Designing an antibody Fv against a HypC-family chaperone

The site on this bacterial HypC/HybG/HupF family hydrogenase formation chaperone mixes acidic, basic and nonpolar side chains across strands, loops and a helix. A binder has to cover the nonpolar surface while giving the charged groups partners to replace the water they lose.

Target sequence: MCLALPGRVTAIMGDDPMMRIGKVAFSGVITEVNLCFVPDAKVGDYVLVHAGFAITTLDETAAARTFEYLHQERASTLLPES

Starting Fv: VH: EVQLEQSGAELMKPGASVKISCKATGYTSPFYTMEWIKQRPGHSLEWIGEIDPLLDNTYYNEKVKGKVTFTADASSNTAYMQLSSLTSEDSAVYYCARSYKGNSYWGQGTTLTVSS VL: DIELTQSPATLSVTPGDSVSLSCRASQSIGNDLHWYQQKSHESPRLLIKYTSTLLSGIPSRFSGSGSGTDFTLSINSVETEDFGVYFCQQVITLPLTFGGGTKLDIK

HC and LC mark the antibody's heavy and light chains, each numbered sequentially as shown. All structures and binding effects here are computed, and nothing has been measured. Each step is compared with the parent sequence, the best design up to that point.

Step 1 changes HC Tyr100 to His and LC Tyr50 to His, and scores below the starting design. HC His100 gains a hydrogen bond to target Glu60, LC His50 still lies against target Lys42, and LC Asn31 adds a hydrogen bond to that lysine. These contacts do not explain the decline, and the changes are dropped.

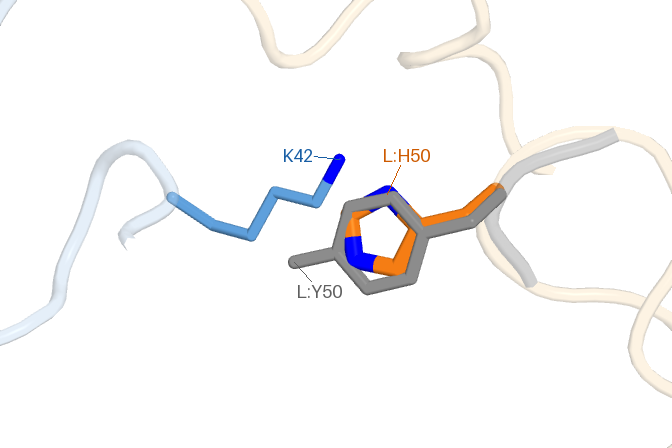
LC Tyr50 to His beside target Lys42, with the old side chain gray, the new one orange and the target blue. Only one of the repeated predictions is pictured each time, with dashes for its possible hydrogen bonds; a bond that most other predictions lack is treated as absent in the text.

Step 2, HC Leu55 to Pro with HC Arg98 to Ile, is expected to give a much weaker binder. The variant cannot be placed reliably. In the parent sequence, HC Leu55 rests on target Gly7, Arg8, Tyr46 and Phe67, and its backbone hydrogen-bonds to target Ser27. Proline may distort this loop, while isoleucine cannot keep the salt bridge from HC Arg98 to target Glu60.

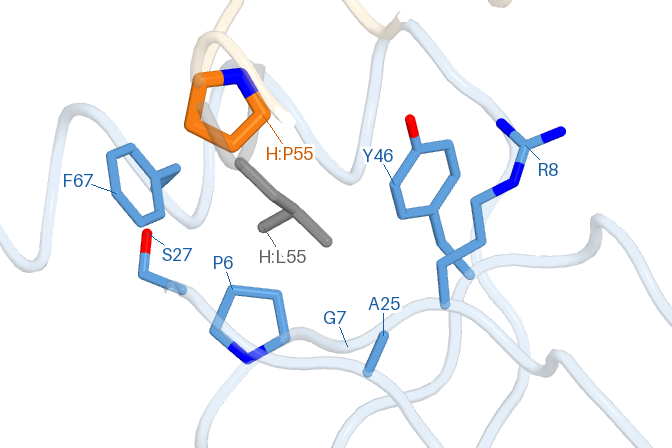
HC Leu55 to Pro, overlaid on the parent pose near target Ser27, Tyr46 and Phe67.

In step 3, LC Ser28 to Ala and LC Tyr50 to Phe score far below the parent sequence. Each removes a hydroxyl, from a serine that hydrogen-bonds to target Asp15 and a tyrosine that leans on target Lys42. With no dependable model of the complex, the size of the loss is unexplained.

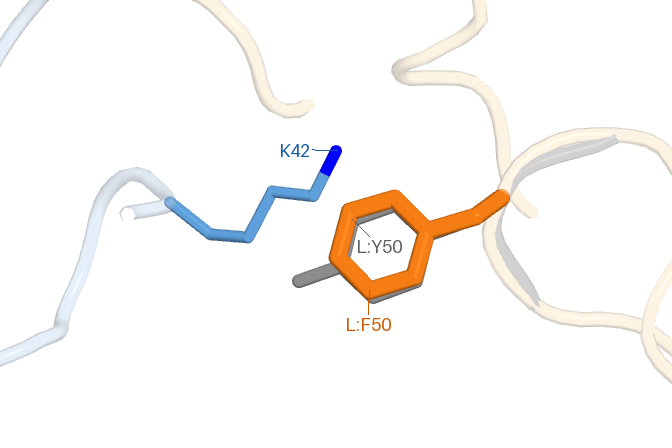
LC Tyr50 to Phe, overlaid on the parent pose beside target Lys42.

Step 4 changes HC Tyr100 to Lys and HC Lys101 to Arg, and scores above the parent sequence. HC Lys101 had no stable partner, whereas the arginine forms a salt bridge with target Asp45 and a hydrogen bond to the backbone of target Asp40. Its broad guanidinium group can serve several acceptors at once, which may explain the gain. HC position 100 goes from grazing target Glu60 to having no settled contact, though its effect is not tested separately. Both changes carry forward.

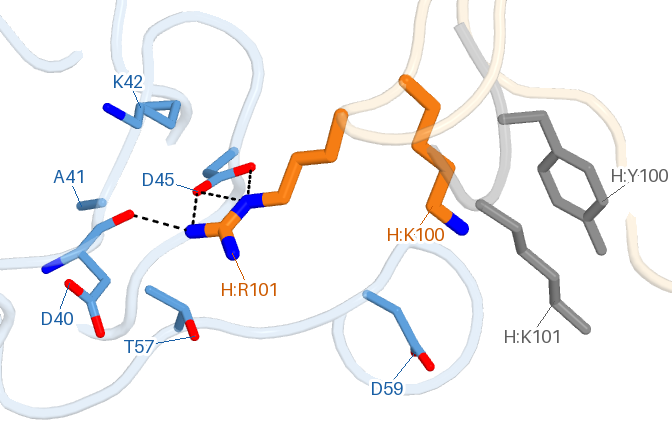
HC Lys101 to Arg and Tyr100 to Lys near target Asp40, Lys42 and Asp45, with the old binder overlaid on the new pose.

Step 5 combines HC Tyr32 to Trp, HC Glu50 to Arg, HC Leu55 to Pro and LC Asp32 to Gln, and a much weaker binder is expected. Its placement is uncertain. The changes remove the acidic partners of target Arg8 (HC Glu50) and target Lys42 (LC Asp32), and the new arginine may repel the target's own. Proline again takes away the leucine's nonpolar reach.

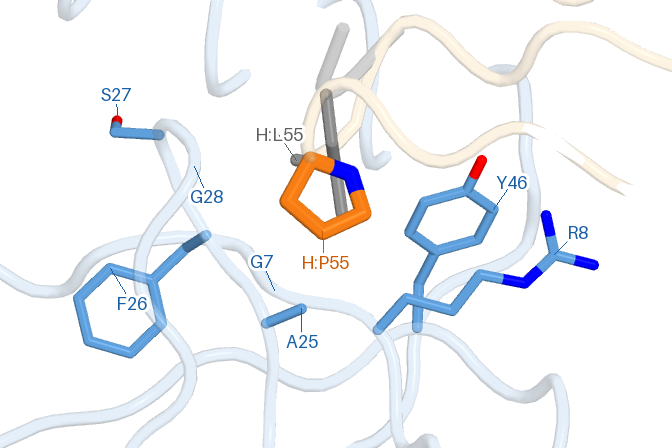
HC Leu55 to Pro near target Arg8, Ser27 and Tyr46.

With HC Asp52 to Tyr and HC Arg101 to Leu, step 6 scores far below the parent sequence. HC Asp52 had paired with target Arg8 and hydrogen-bonded to target Tyr46, while HC Arg101 had paired with target Asp45. No trustworthy pose emerges, plausibly because neither neutral replacement can make a salt bridge.

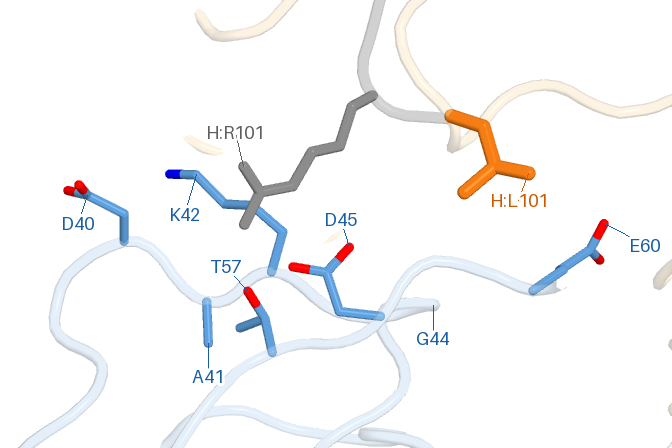
HC Arg101 to Leu, overlaid on the parent pose near target Asp40, Lys42 and Asp45.

Step 7 brings HC Tyr32 to Phe, HC Leu54 to Ile, HC Asn103 to Asp and LC Gly30 to Asp, and is expected to be a stronger binder. HC Ile54 keeps the leucine's contacts with target Tyr46, Ala63 and Ala64 and trades target Phe67 for Glu60. HC Leu55 now also reaches target Pro6. Isoleucine's branching may suit the helix surface, but the other three changes, though without lasting contacts, could act through loop shape or charge. All four are kept.

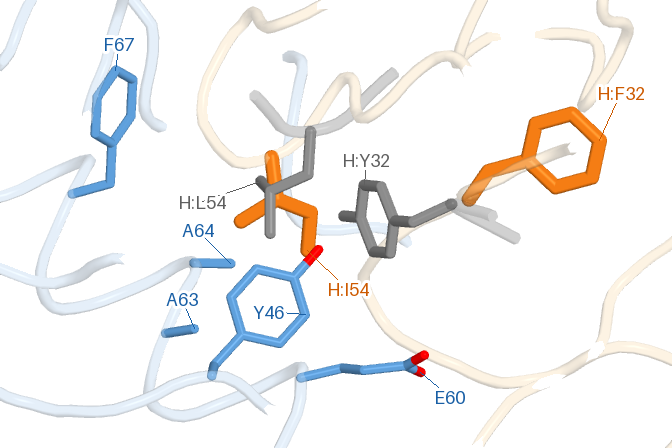
HC Leu54 to Ile and Tyr32 to Phe with target Tyr46, Glu60, Ala63, Ala64 and Phe67.

Step 8 changes HC Ser29 to Ile, HC Pro30 to Leu, HC Phe31 to Tyr and LC Tyr50 to Gln, and scores far below the parent sequence. The three HC residues had at most brushed target Glu60, and LC Tyr50 had covered target Lys42. A reshaped HC loop or the missing LC ring could be responsible, but the model is too uncertain to say.

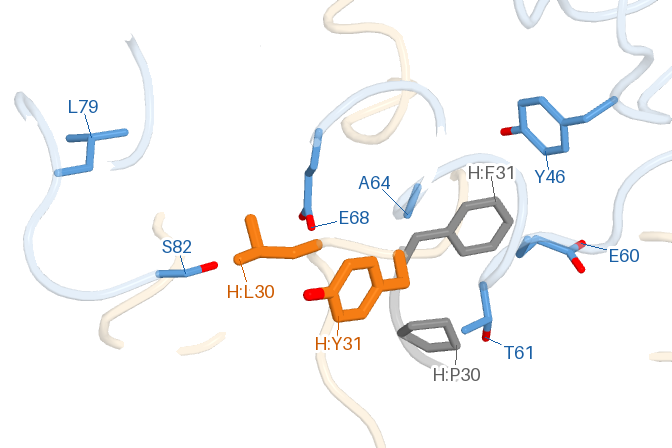
HC Phe31 to Tyr and Pro30 to Leu near target Glu60, Thr61 and Ala64.

In step 9, HC Ser29 to Gly and HC Asp56 to Asn score above the parent sequence. Both positions stay marginal, the first shifting from target Glu60 to Thr61 and the second from target Ser27 to Phe67. However, HC Pro30 gains contact with target Ala64. Glycine's flexibility may let the neighbouring proline settle onto the helix, although the asparagine could also contribute. Both changes enter the parent sequence.

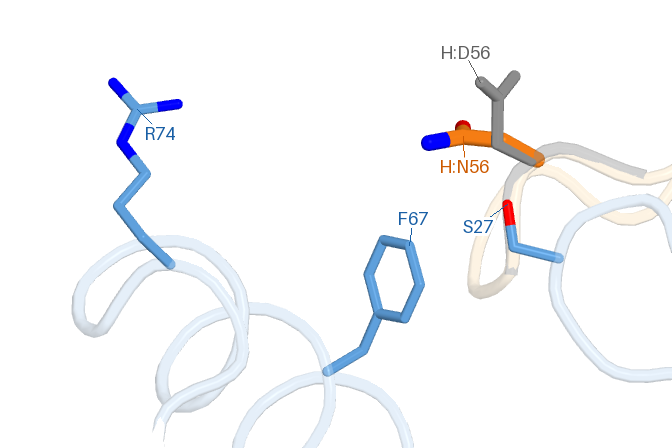
HC Asp56 to Asn with target Ser27, Phe67 and Arg74.

Step 10, HC Pro30 to Thr with HC Asp52 to Tyr, is expected to be a weaker binder. Threonine gives up the proline's fit against target Glu60, Thr61 and Ala64. HC Tyr52 still touches target Arg8 but loses the hydrogen bond to target Tyr46. Bonds from HC Thr33 to target Arg8 and from HC Asn57 to the target Gly28 backbone also disappear, suggesting a disturbed polar network.

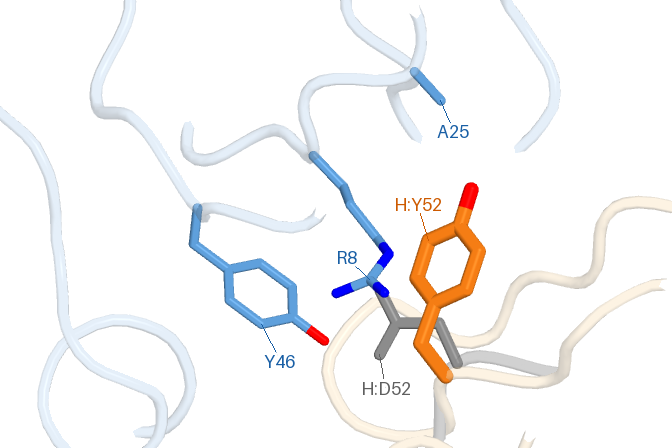
HC Asp52 to Tyr with target Arg8, Ala25 and Tyr46.

Step 11 changes HC Thr33 to Ile, HC Glu50 to Gly, HC Arg101 to Ser and LC Tyr50 to Ser, and scores below the parent sequence. HC Ile33 stays against target Arg8 but lacks the hydroxyl that bonded to it and to target Tyr46. The other three positions disengage, losing salt bridges to target Arg8 and Asp45 and packing against target Lys42. A new hydrogen bond from LC Asn31 to that lysine apparently cannot compensate.

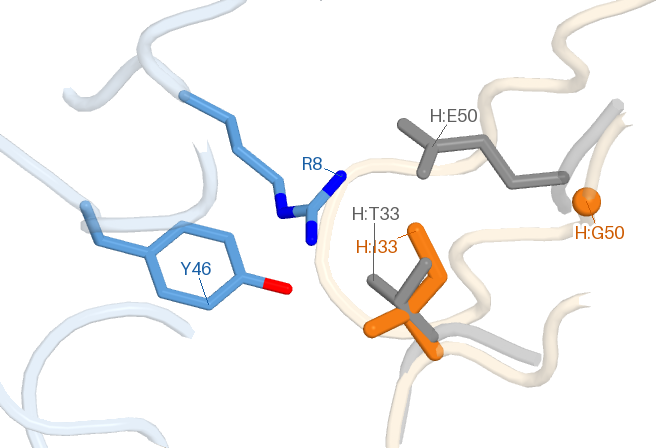
HC Thr33 to Ile and Glu50 to Gly beside target Arg8 and Tyr46.

For step 12, HC Pro30 to Leu and HC Asp52 to Gln, the expectation is a much weaker binder. HC Leu30 leaves the target helix, and HC Gln52 keeps target Arg8 but loses target Tyr46. HC Asn57 also loses its bond to the target Phe26 backbone. The resemblance to step 10 suggests that the rigid proline, the short acid or both are hard to replace.

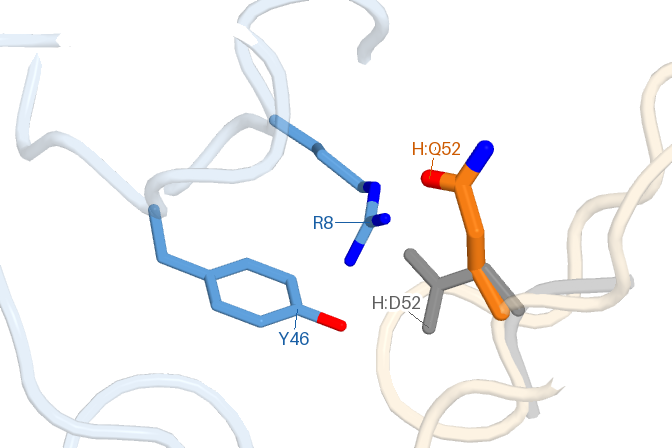
HC Asp52 to Gln beside target Arg8 and Tyr46.

Step 13 changes HC Thr33 to Val, HC Ile54 to Leu, HC Asn57 to Asp and HC Arg101 to Ser, and scores below the parent sequence. Valine matches threonine's shape but cannot hydrogen-bond to target Arg8 or Tyr46. HC Leu54 loses target Glu60 and Ala63, and HC Ser101 only skims target Asp45. HC Asp57 loses the bond to the target Phe26 backbone, perhaps because its side chain has no donor.

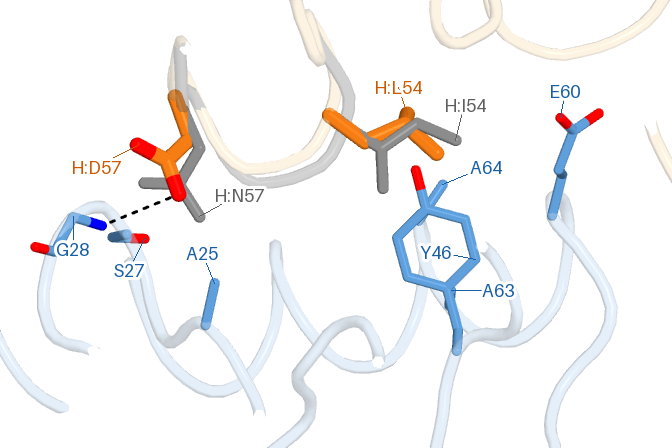
HC Ile54 to Leu and Asn57 to Asp near target Ser27, Gly28, Tyr46 and Ala64.

Step 14 joins HC Thr33 to Ile, HC Ile54 to Pro, HC Lys100 to His and LC Ile92 to Thr, and is expected to be a far weaker binder. HC Ile33 again forfeits threonine's hydrogen bonds, and HC Pro54 loses isoleucine's packing on the helix. HC Lys100, which in this parent sequence forms a salt bridge with target Asp45, gives way to a histidine that hydrogen-bonds there. LC Thr92 keeps the backbone bond to target Ile12 but not the packing. The losses probably add up.

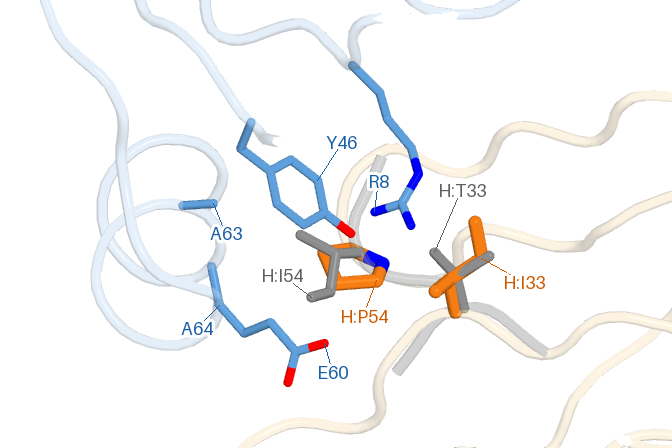
HC Ile54 to Pro and Thr33 to Ile with target Arg8, Tyr46, Ala63 and Ala64.

In step 15, HC Asp52 to Trp and LC Asp32 to Trp score far below the parent sequence. The complex is not modelled with confidence. Large indoles probably fit poorly where short carboxylates had met target Arg8, Tyr46 and Lys42.

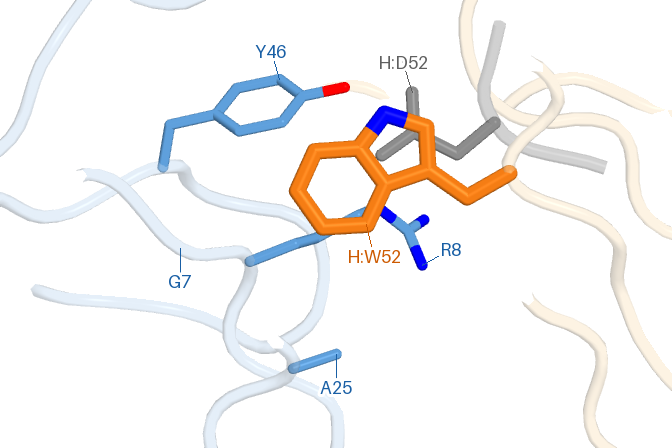
HC Asp52 to Trp near target Arg8 and Tyr46.

Step 16 changes LC Asp32 to Leu and LC Tyr50 to Ile, and a far weaker binder is expected. Target Lys42 loses both its salt bridge and its aromatic neighbour. LC Leu32 finds target Ile12 instead, but LC Thr93 leaves target Ala11 and LC Leu94 loses its backbone bond to target Thr10. Holding the lysine may therefore help align the LC with the target strand.

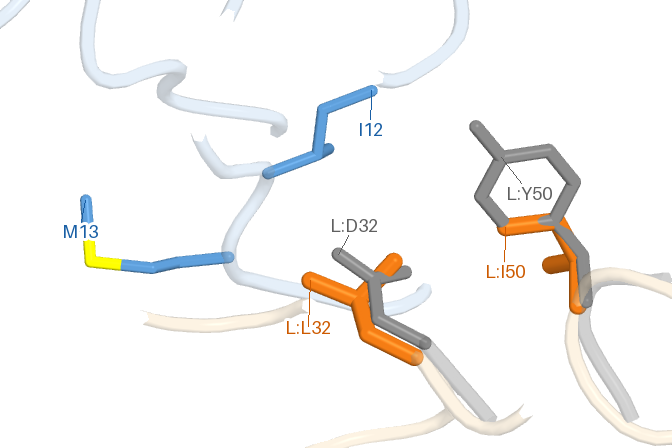
LC Asp32 to Leu and Tyr50 to Ile with target Ile12 and Met13, the old binder overlaid on the new pose.

Step 17, with HC Leu55 to Phe, HC Tyr59 to Glu, HC Arg98 to Gly and LC Tyr50 to Trp, scores far below the parent sequence. No reliable arrangement is found. The larger rings may crowd target Tyr46 and Lys42, while the other changes remove a ring that lay on target Ile30 and a salt bridge to target Glu60.

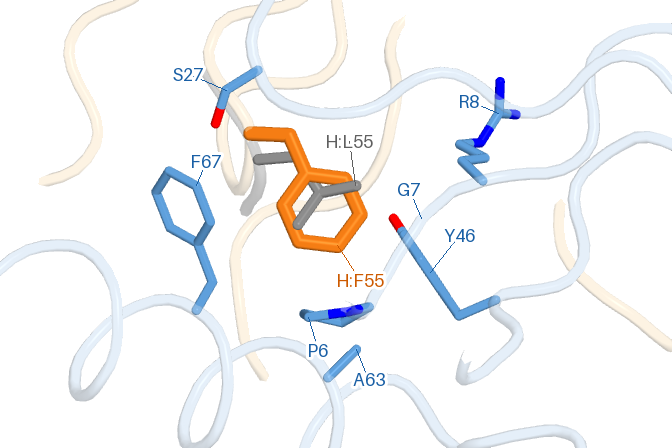
HC Leu55 to Phe among target Pro6, Gly7, Tyr46 and Phe67.

The best design is that of step 9, which carries the changes of steps 4, 7 and 9. It scores far above the start, and its interface is predicted with confidence.

Final Fv: VH: EVQLEQSGAELMKPGASVKISCKATGYTGPFFTMEWIKQRPGHSLEWIGEIDPILNNTYYNEKVKGKVTFTADASSNTAYMQLSSLTSEDSAVYYCARSKRGDSYWGQGTTLTVSS VL: DIELTQSPATLSVTPGDSVSLSCRASQSIDNDLHWYQQKSHESPRLLIKYTSTLLSGIPSRFSGSGSGTDFTLSINSVETEDFGVYFCQQVITLPLTFGGGTKLDIK

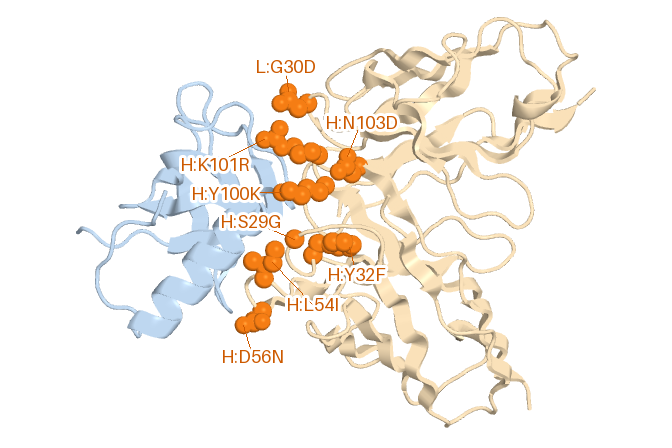
The final complex, with the target pale blue, the binder pale orange and side chains that differ from the start as orange spheres.

Every step changes several residues, so preferences at single positions are inferences. The predictions favor matching the target's charges: HC Glu50 for target Arg8, LC Asp32 for target Lys42, HC Arg98 for target Glu60, and the long basic HC Lys100 and Arg101 for target Asp45. They also favor short polar side chains, with HC Thr33 and Asp52 around target Arg8 and Tyr46, and the amide of HC Asn57 at the backbone of target Phe26 and Gly28.

For nonpolar contact, they favor HC Pro30 on the helix, branched aliphatic HC Ile54 and Leu55 around target Tyr46, and tyrosines at HC position 59 and LC position 50 against target Ile30 and Lys42, respectively. LC Ile92 and Leu94 pair backbone to backbone with target Ile12 and Thr10. The predictions disfavor designs that remove salt-bridge partners, put proline at HC position 54 or 55, enlarge HC Asp52, drop the hydroxyl of HC Thr33, or replace HC Pro30 or LC Tyr50.